The target is an RBD domain-containing protein from Spirurina, possibly just one domain of it.

Target sequence: MRANDLIQLQSRYPSMELDRRLEQCSTFNVEYVDEEGRIIETADKVQPLPRQKLHECLDAKLRQWGLSPEYVAFFVENSRTPLPDNCDAGYLAGHRIVVRA

Starting antibody Fv, numbered sequentially along each chain: VH: QVQLQQSGAELMNPGASVKISCKSTGYTDTSYTIEWVKQRPGHGLEWMGEIVPKSGLTNHNEKFKGKAIFTADASSNTAYMELSSLTSEDSAVYYCARVIIVGNTYEEYWGQGTLVTVSA VL: DVLMTQTPLSLPVSLGDQASISCRSSQTLSLFYGGNSLEWYLQKPGQSPKLLIYKVSNRYSGVPDRVSGSGSGTDFTLKISRVEAEDLGVYYCFQTSQWTKTFGGGTKLEIK

Modelled complex:
């Protein structure tokens, strides 16, 4: 499943590539931060369903946090470039994902 | 202070491969990205892609997919770019850079550049 | 990919002049935080590029007040209110609102 998912992730987002190291992780962590980068909320060990899109995977958490999906962006680690919100969430296993509103 | 130090200039034969290193020194956290930028003589800057050294996650400019491979050794804070099947079009200065979000601002550091010359 | 078009390619000025550099994207840059993720860099001969402006209008540390950025959608502008010798070089816009990032072609600010 994960090996096939990695191949499909690469074909959907040809500029994105996954390292084989990520095959051993199935979850990612999420931090919602304020404008100063201070953590407001967290969700640890988020487990995406197979082929689940990032926005589907986090929709319930965003609503619990009072956030509208169209006014947030997702970032991998300290990157300043937003992730595509429709990418497969399994792509992000092993990472810290930052939500900014 | 954070510094990015790149490996030295390379003179290469056509068809060969070259691996350029970019070592981060100073106080750095583990959640950074390293970007690679190409500049041919007399040309502008061209973004090649990036790597998250913590996990090896990469993001490529499609133009350089198949030309450039990004790797990293997080334990030594060193990122690498390997260029394959070198041609004269690969003769350029290659920069690594770290431009990340810290709090409400950016942190920005560039390597000094690595000149790659591919002989005719 | 988002194509970034800079105009002019060369901008000759006298010291003390105002300079204005345009950057246009081939598609609307994504918005969050109420702004576009567009950066401006200056590269002087023999040096690495240096960040001037991030998120369209925020000056990076050490960048003087005479340098400002503005714009939205597809149209962005860098202005230098009083050009000094240290401002000479090649300016690049850089979009970071998409996962795949792109530079503009550059604008050389030089003395008449």
């Amino acid at each position: 499943m994960r090996a096939n998912d990695l191949i499909q992730l690469q074909s959907r987002y040809p500029s994105m590539e996954l390292d084989r190291r990520l095959e051993q992780c199935s979850t990612f962590n999420v931090e919602y931060v304020d404008e100063e980068g201070r953590i407001i909320e967290t969700a640890d060990k988020v487990q995406p369903l197979p082929r689940q899109k990032l926005h589907e995977c986090l929709d319930a958490k965003l609503r619990q946090w009072g956030l509208s999906p169209e006014y947030v962006a997702f970032f991998v680690e300290n990157s300043r470039t937003p992730l595509p919100d429709n990418c497969d969430a399994g792509y992000l296993a092993g990472h810290r994902i930052v939500v900014r509103a | 202070q954070v510094q990015l130090q790149q490996s030295g200039a390379e003179l290469m034969n056509p068809g060969a491969s070259v691996k350029i290193s970019c070592k981060s020194t100073g106080y750095t956290d583990t959640s950074y990205t390293i970007e690679w930028v190409k500049q041919r003589p007399g040309h502008g800057l061209e973004w090649m892609g990036e790597i998250v050294p913590k996990s090896g996650l990469t993001n490529h400019n499609e133009k350089f997919k198949g030309k450039a491979i990004f790797t990293a050794d997080a334990s030594s804070n060193t990122a690498y770019m390997e260029l394959s099947s070198l041609t004269s079009e690969d003769s350029a200065v290659y920069y690594c850079a770290r431009v990340i979000i810290v709090g409400n601002t950016y942190e920005e550091y560039w390597g000094q550049g690595t000149l790659v010359t591919v002989s005719a | 990919d988002v194509l970034m078009t800079q105009t002019p390619l060369s901008l000759p000025v006298s010291l003390g002049d105002q300079a204005s550099i345009s950057c246009r994207s081939s598609q609307t840059l994504s918005l969050f935080y109420g702004g576009n993720s567009l950066e401006w860099y200056l590269q002087k001969p023999g040096q690495s590029p240096k960040l001037l402006i991030y998120k369209v209008s925020n000056r990076y540390s050490g960048v003087p007040d005479r340098v400002s950025g503005s714009g939205s959608g597809t149209d962005f502008t860098l202005k230098i209110s009083r050009v000094e010798a240290e401002d000479l070089g090649v300016y690049y816009c850089f979009q970071t609102s998409q996962w795949t990032k792109t530079f503009g072609g550059g604008t050389k600010l030089e003395i008449k």

The structures and binding changes described here were predicted, not measured.

## Step 1: Across the VH loops

The VH T33S + T58V + I100V variant's predicted affinity decreased. VH Thr58 had hydrogen-bonded to target Glu17 through both backbone and side chain, and valine, lacking a hydroxyl, kept only the backbone bond. VH Ser33 hardly reached target Ser79, where threonine had rested, while VH Val100 still met target Asn78. The missing hydroxyl and looser packing may both have contributed.

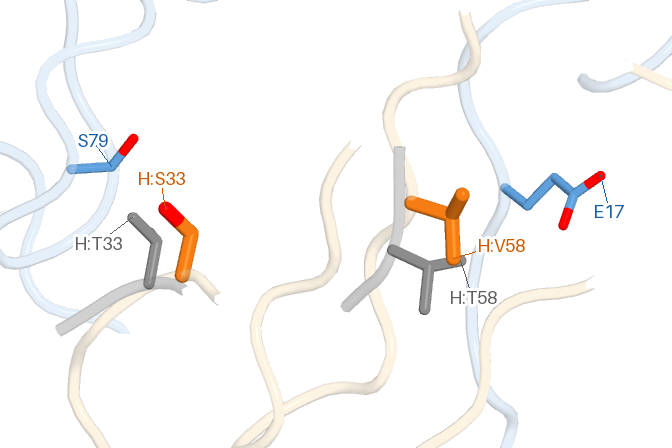
VH T58V and T33S beside target Glu17 and Ser79, with old side chains gray, new ones orange and target residues blue. The close-ups each come from a single predicted structure, whose polar contacts are dashed; a bond that most other predictions lack is treated as absent in the text.

## Step 2: Both CDR3 loops

With VH G103L + Y106G and VL T96S, predicted association deteriorated sharply. Glycine removed the VH Tyr106 ring that had lain against target Arg80, a favorable pairing of an aromatic with a cation. VH Leu103 reached target Val76 and Ser79, and VL Ser96 met Arg80, but in a different binding pose, so these contacts were not simple additions.

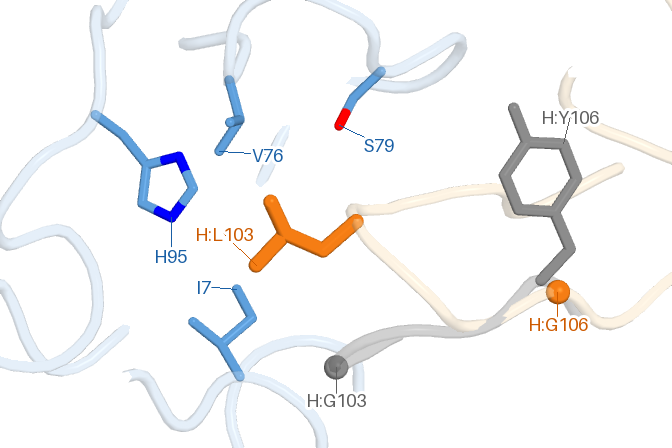
VH G103L and Y106G with target Ile7, Val76, Ser79 and His95, the old binder laid onto the new pose.

## Step 3: Three hydrophobic side chains

With VH L57I + I101V and VL W99Y, the binder was expected to bind much less tightly. VH residue 57 lost target Val76 and His95, VH residue 101 lost target Ser79 and Arg100, and VL residue 99 lost target Met16. The pose also shifted. Although these were conservative edits, the results suggested that shape and reach mattered as well as hydrophobicity.

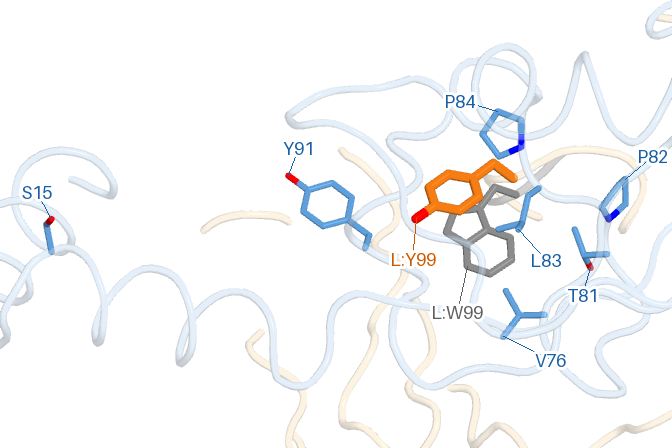
VL W99Y with target residues including Pro82, Leu83 and Pro84.

## Step 4: CDR-H2 and CDR-H3

Engineered into the template, the best design so far, VH S55R + G56Y + I100L loosened predicted binding. VH Ser55 had hydrogen-bonded to target His95. Arginine kept the contact without the bond and brought a positive charge near target Arg21, a likely repulsion. VH Tyr56 found no stable partner, VH Leu100 stayed against target Asn78, and the pose moved.

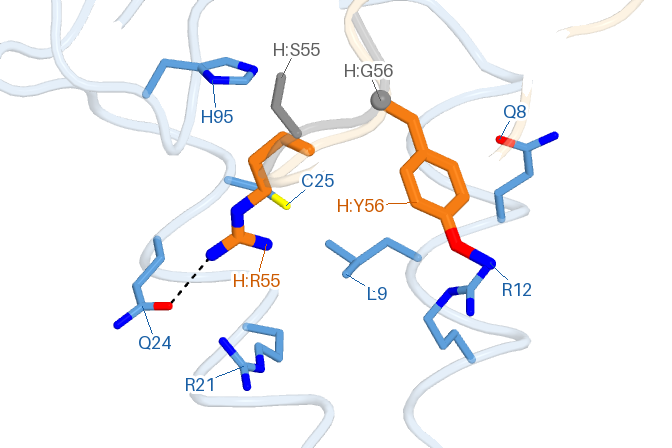
VH S55R and G56Y with target residues including Arg21, Cys25 and His95, the old binder laid onto the new pose.

## Step 5: VH positions 55, 58 and 99

VH S55T + T58R + V99F on the target: probable severe impairment. The original residues had hydrogen-bonded to target His95, Glu17 and Arg80, respectively. Every replacement was bulkier, so crowding was plausible, but the variant could not be placed reliably and no contacts were available to explain the result.

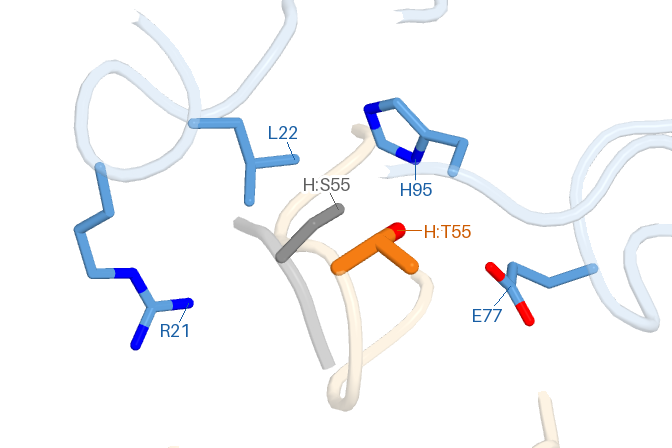
VH S55T with target Arg21, Leu22, Glu77 and His95.

## Step 6: The CDR-H3 isoleucines and VL 96

The VH I100T + I101L and VL T96Q variant's computed affinity fell steeply. VH Thr100 only grazed target Asn78, and VH Leu101 lost isoleucine's backbone bond to that residue. The neighboring VH Val99 lost its backbone bond to target Arg80, although VL Gln96 now leaned on that arginine. The isoleucines may have been holding the loop in register with the target's backbone.

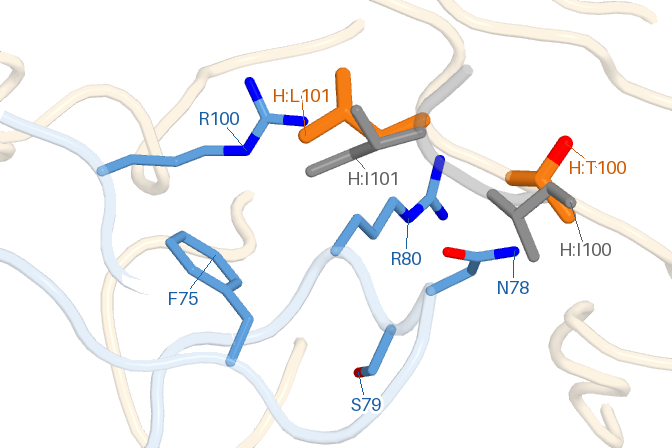
VH I101L and I100T with target Phe75, Asn78, Ser79, Arg80 and Arg100.

## Step 7: CDR-L1 and CDR-L3

With VL F32V + S97I + W99L, association seemed to deteriorate in the model. VL Trp99 had spanned target Met16, Leu83 and Pro84, whereas leucine covered only Pro84. As with the earlier tyrosine, a smaller side chain left part of this hydrophobic patch uncovered. In the shifted pose, VL Val32 picked up target Tyr71, and VL Ile97 stayed at the fringe of target Pro82.

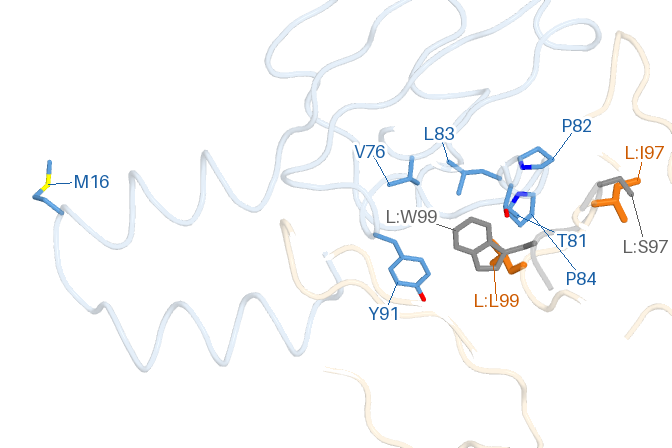
VL W99L and S97I with target residues including Met16, Pro82, Leu83 and Pro84.

## Step 8: CDR-H2 and CDR-L3

With VH V52I and VL T96S + W99R, the binder was expected to bind less tightly. VL Arg99 hydrogen-bonded to the backbone of target Pro82 but gave up Met16 and Leu83, again suggesting a need for tryptophan's broad ring. VH Ile52 touched target Val76 in place of Glu77, and VL Ser96 remained marginal. The pose shifted, and VH Val99 lost its bond to target Arg80.

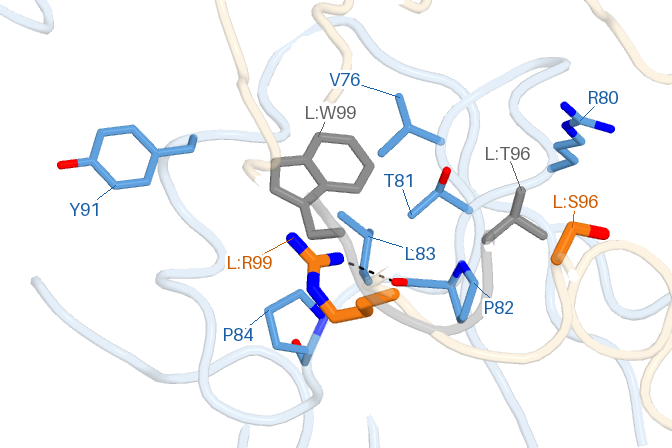
VL W99R and T96S with target residues including Arg80, Pro82, Leu83 and Pro84.

## Step 9: VH positions 35, 56 and 106

Introduced into the template, VH E35Q + G56L + Y106H greatly weakened predicted binding. VH Glu35 had formed a salt bridge with target Arg80, which neutral glutamine cannot do, and VH Tyr106 had flanked the same arginine. VH Gly56 had only skimmed target Asp19 and Arg21. Disturbing the surroundings of Arg80 was a reasonable suspect, but no dependable pose emerged to confirm it.

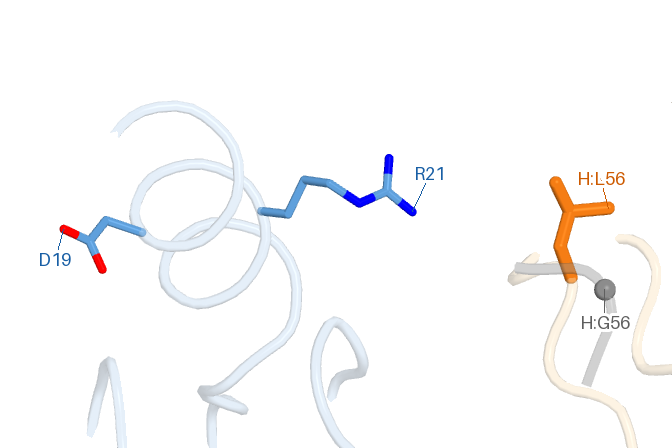
VH G56L with target Asp19 and Arg21.

## Step 10: Along CDR-H3

VH I100L + G103R + Y106Q on the target: probable impairment. VH Gln106 scarcely met target Arg80, where tyrosine had sat snugly, and VH Leu100 drew back from target Asn78. VH Arg103 gained a backbone hydrogen bond to target Arg100, but as the pose moved, bonds to target Asn78, Arg80 and His95 disappeared. Every replacement of VH Tyr106 had now accompanied a predicted loss.

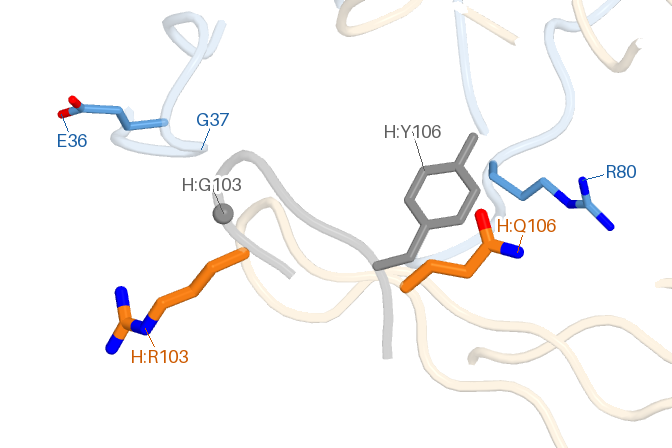
VH G103R and Y106Q with target Glu36, Gly37 and Arg80.

## Step 11: VH 59 and CDR-L1

The VH N59E and VL F32L + Y33V variant's modelled affinity decreased. VH Glu59 lost asparagine's faint contact with target Ser15, and VL Leu32 was as unengaged as phenylalanine had been. VL Val33 traded target Phe75 for Val72 and Ala73. The shifted pose put VL Lys55 near target Arg100, a possible repulsion, but the contacts gave no clear cause.

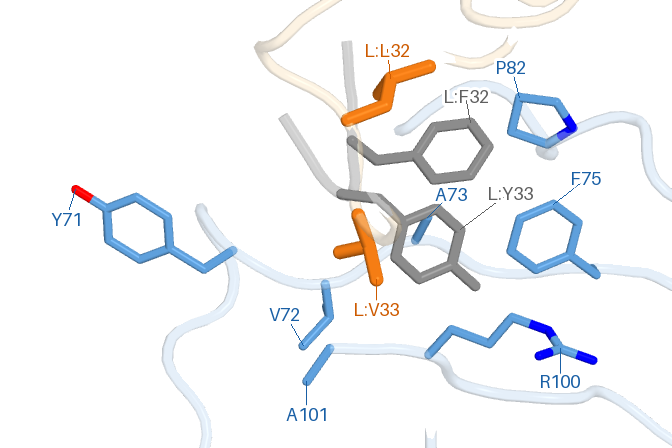
VL Y33V and F32L with target residues including Val72, Ala73, Phe75 and Arg100.

## Step 12: VL positions 31, 32 and 97

With VL L31F + F32R + S97A, predicted association improved, and this variant became the template. Neither VL Leu31 nor Phe32 had held a lasting contact. Now VL Phe31 rested on target Pro82, and VL Arg32 lay against target Glu70 and formed a salt bridge with Asp85. A ring suits proline and a cation suits this acidic edge, so both probably helped, though neither was tested alone. VL Ala97, like serine, only brushed Pro82.

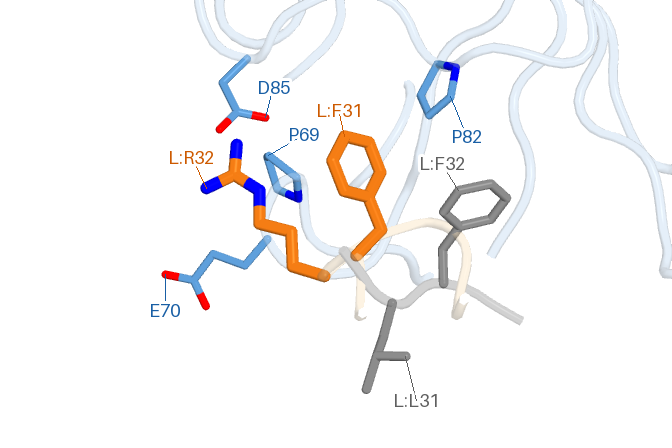
VL F32R and L31F with target Pro69, Glu70, Pro82 and Asp85, the old binder laid onto the new pose.

## Step 13: VL positions 33, 94 and 97

With VL Y33L + F94R + A97G, the binder was expected to bind far less tightly than the new template. VL Arg94 placed a positive charge near target Arg80, and VL Glu39 no longer nestled against that residue, making repulsion a plausible cause. VL Leu33 kept target Ala73 and added Phe75, while VL Gly97 stayed peripheral. The recently gained contact between VL Phe31 and target Pro82 vanished.

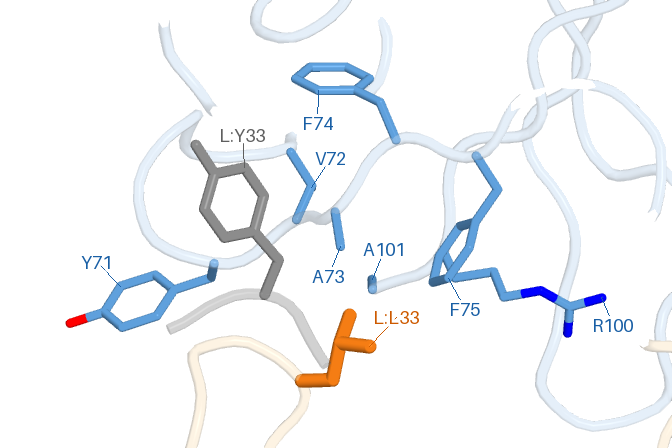
VL Y33L with target residues including Tyr71, Ala73 and Phe75.

## Step 14: VH 52, VL 37 and VL 101

Built into the template, VH V52I and VL S37Y + K101R tightened predicted binding, and all three were carried forward. VL Ser37 had made no steady contact, but tyrosine reached target Phe75 and Pro82. VH Ile52 settled against target Val76, which valine had only grazed. VL Arg101 kept lysine's hydrogen bond to target Thr81, despite sitting near the like-charged Arg80. The added hydrophobic contact probably helped, but no edit was isolated, and V52I had also been part of step 8's predicted loss.

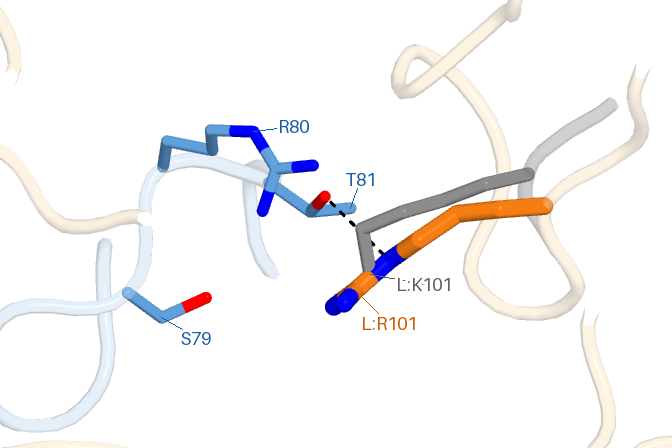
VL K101R with target Ser79, Arg80 and Thr81.

## Step 15: VH positions 57, 101 and 102

VH L57F + I101V + V102L on the target: probable large impairment. VH Val101 again covered less than isoleucine, losing packing against target Phe75, Ser79 and Arg100. VH Phe57 exchanged target Leu18 for Val76, and VH Leu102 made only glancing contacts. The pose shifted, giving VH Glu108 a salt bridge with target Arg80 but breaking the one between VH Lys54 and target Glu77.

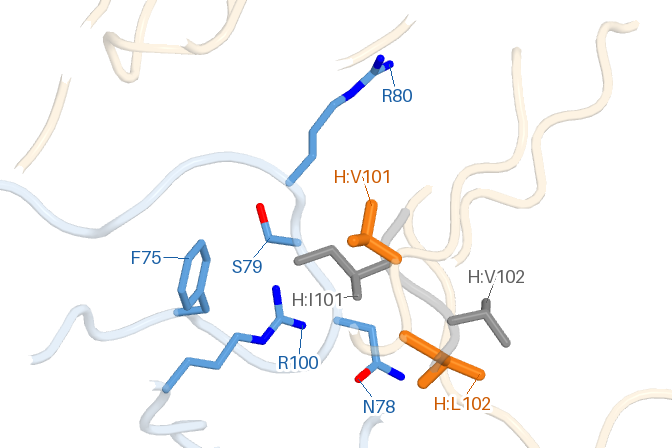
VH I101V and V102L with target Phe75, Asn78, Ser79, Arg80 and Arg100.

## Step 16: VH 58, VH 102 and VL 33

The VH T58I + V102L and VL Y33K variant's predicted affinity dropped. Like valine earlier, VH Ile58 retained only the backbone pairing with target Glu17, again pointing to threonine's hydroxyl. VH Leu102 stayed marginal, while VL Lys33 kept target Tyr71 and added a backbone bond to Glu70. New hydrogen bonds formed elsewhere, but VH Lys54 lost its salt bridge with target Glu77.

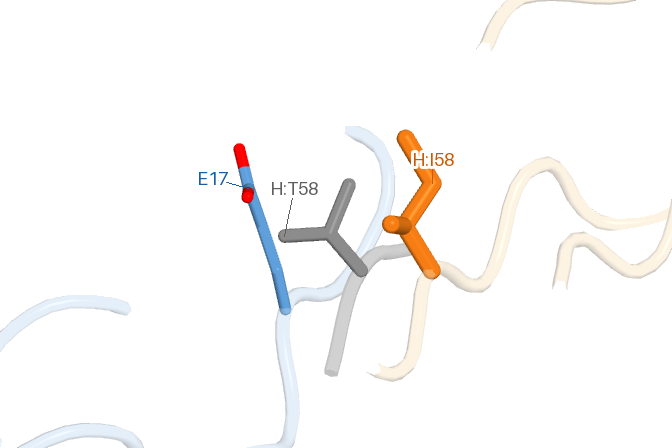
VH T58I with target Glu17.

## What the predictions favor

The best design came from step 14, carrying VH V52I and VL L31F + F32R + S37Y + S97A + K101R. It was predicted to bind better than the start, with moderate confidence in the interface.

Final sequence: VH: QVQLQQSGAELMNPGASVKISCKSTGYTDTSYTIEWVKQRPGHGLEWMGEIIPKSGLTNHNEKFKGKAIFTADASSNTAYMELSSLTSEDSAVYYCARVIIVGNTYEEYWGQGTLVTVSA VL: DVLMTQTPLSLPVSLGDQASISCRSSQTLSFRYGGNYLEWYLQKPGQSPKLLIYKVSNRYSGVPDRVSGSGSGTDFTLKISRVEAEDLGVYYCFQTAQWTRTFGGGTKLEIK

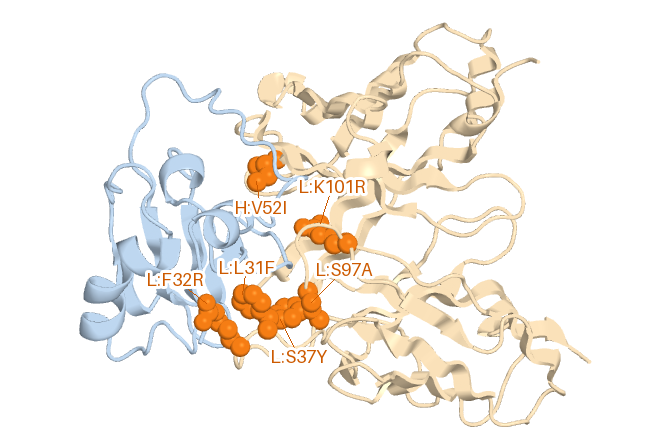
The final complex, with the target pale blue, the binder pale orange and side chains that differ from the start as orange spheres.

Because edits came in groups, preferences at single positions remain inferences. The predictions favored surrounding target Arg80 with acids at VH 35 and VL 39 and tyrosine at VH 106. Beside these, VH Val99 and the isoleucines at VH 100 and 101 held the stretch from target Asn78 to Arg80. CDR-H2 suited a small hydroxyl at 55 for target His95, threonine at 58 for Glu17, lysine at 54 for Glu77 and leucine at 57 for Leu18 and His95. VL 99 favored tryptophan over target Met16, Leu83 and Pro84.

The predicted gains came mostly with edits at idle CDR-L1 positions: aromatics at VL 31 and 37 around target Pro82 and Phe75, and arginine at VL 32 facing Glu70 and Asp85. The predictions argued against shrinking established hydrophobic contacts, removing hydrogen-bonding hydroxyls, and adding positive charge at VH 55 or VL 94 near the target's arginines, although arginine was tolerated at the already positive VL 101.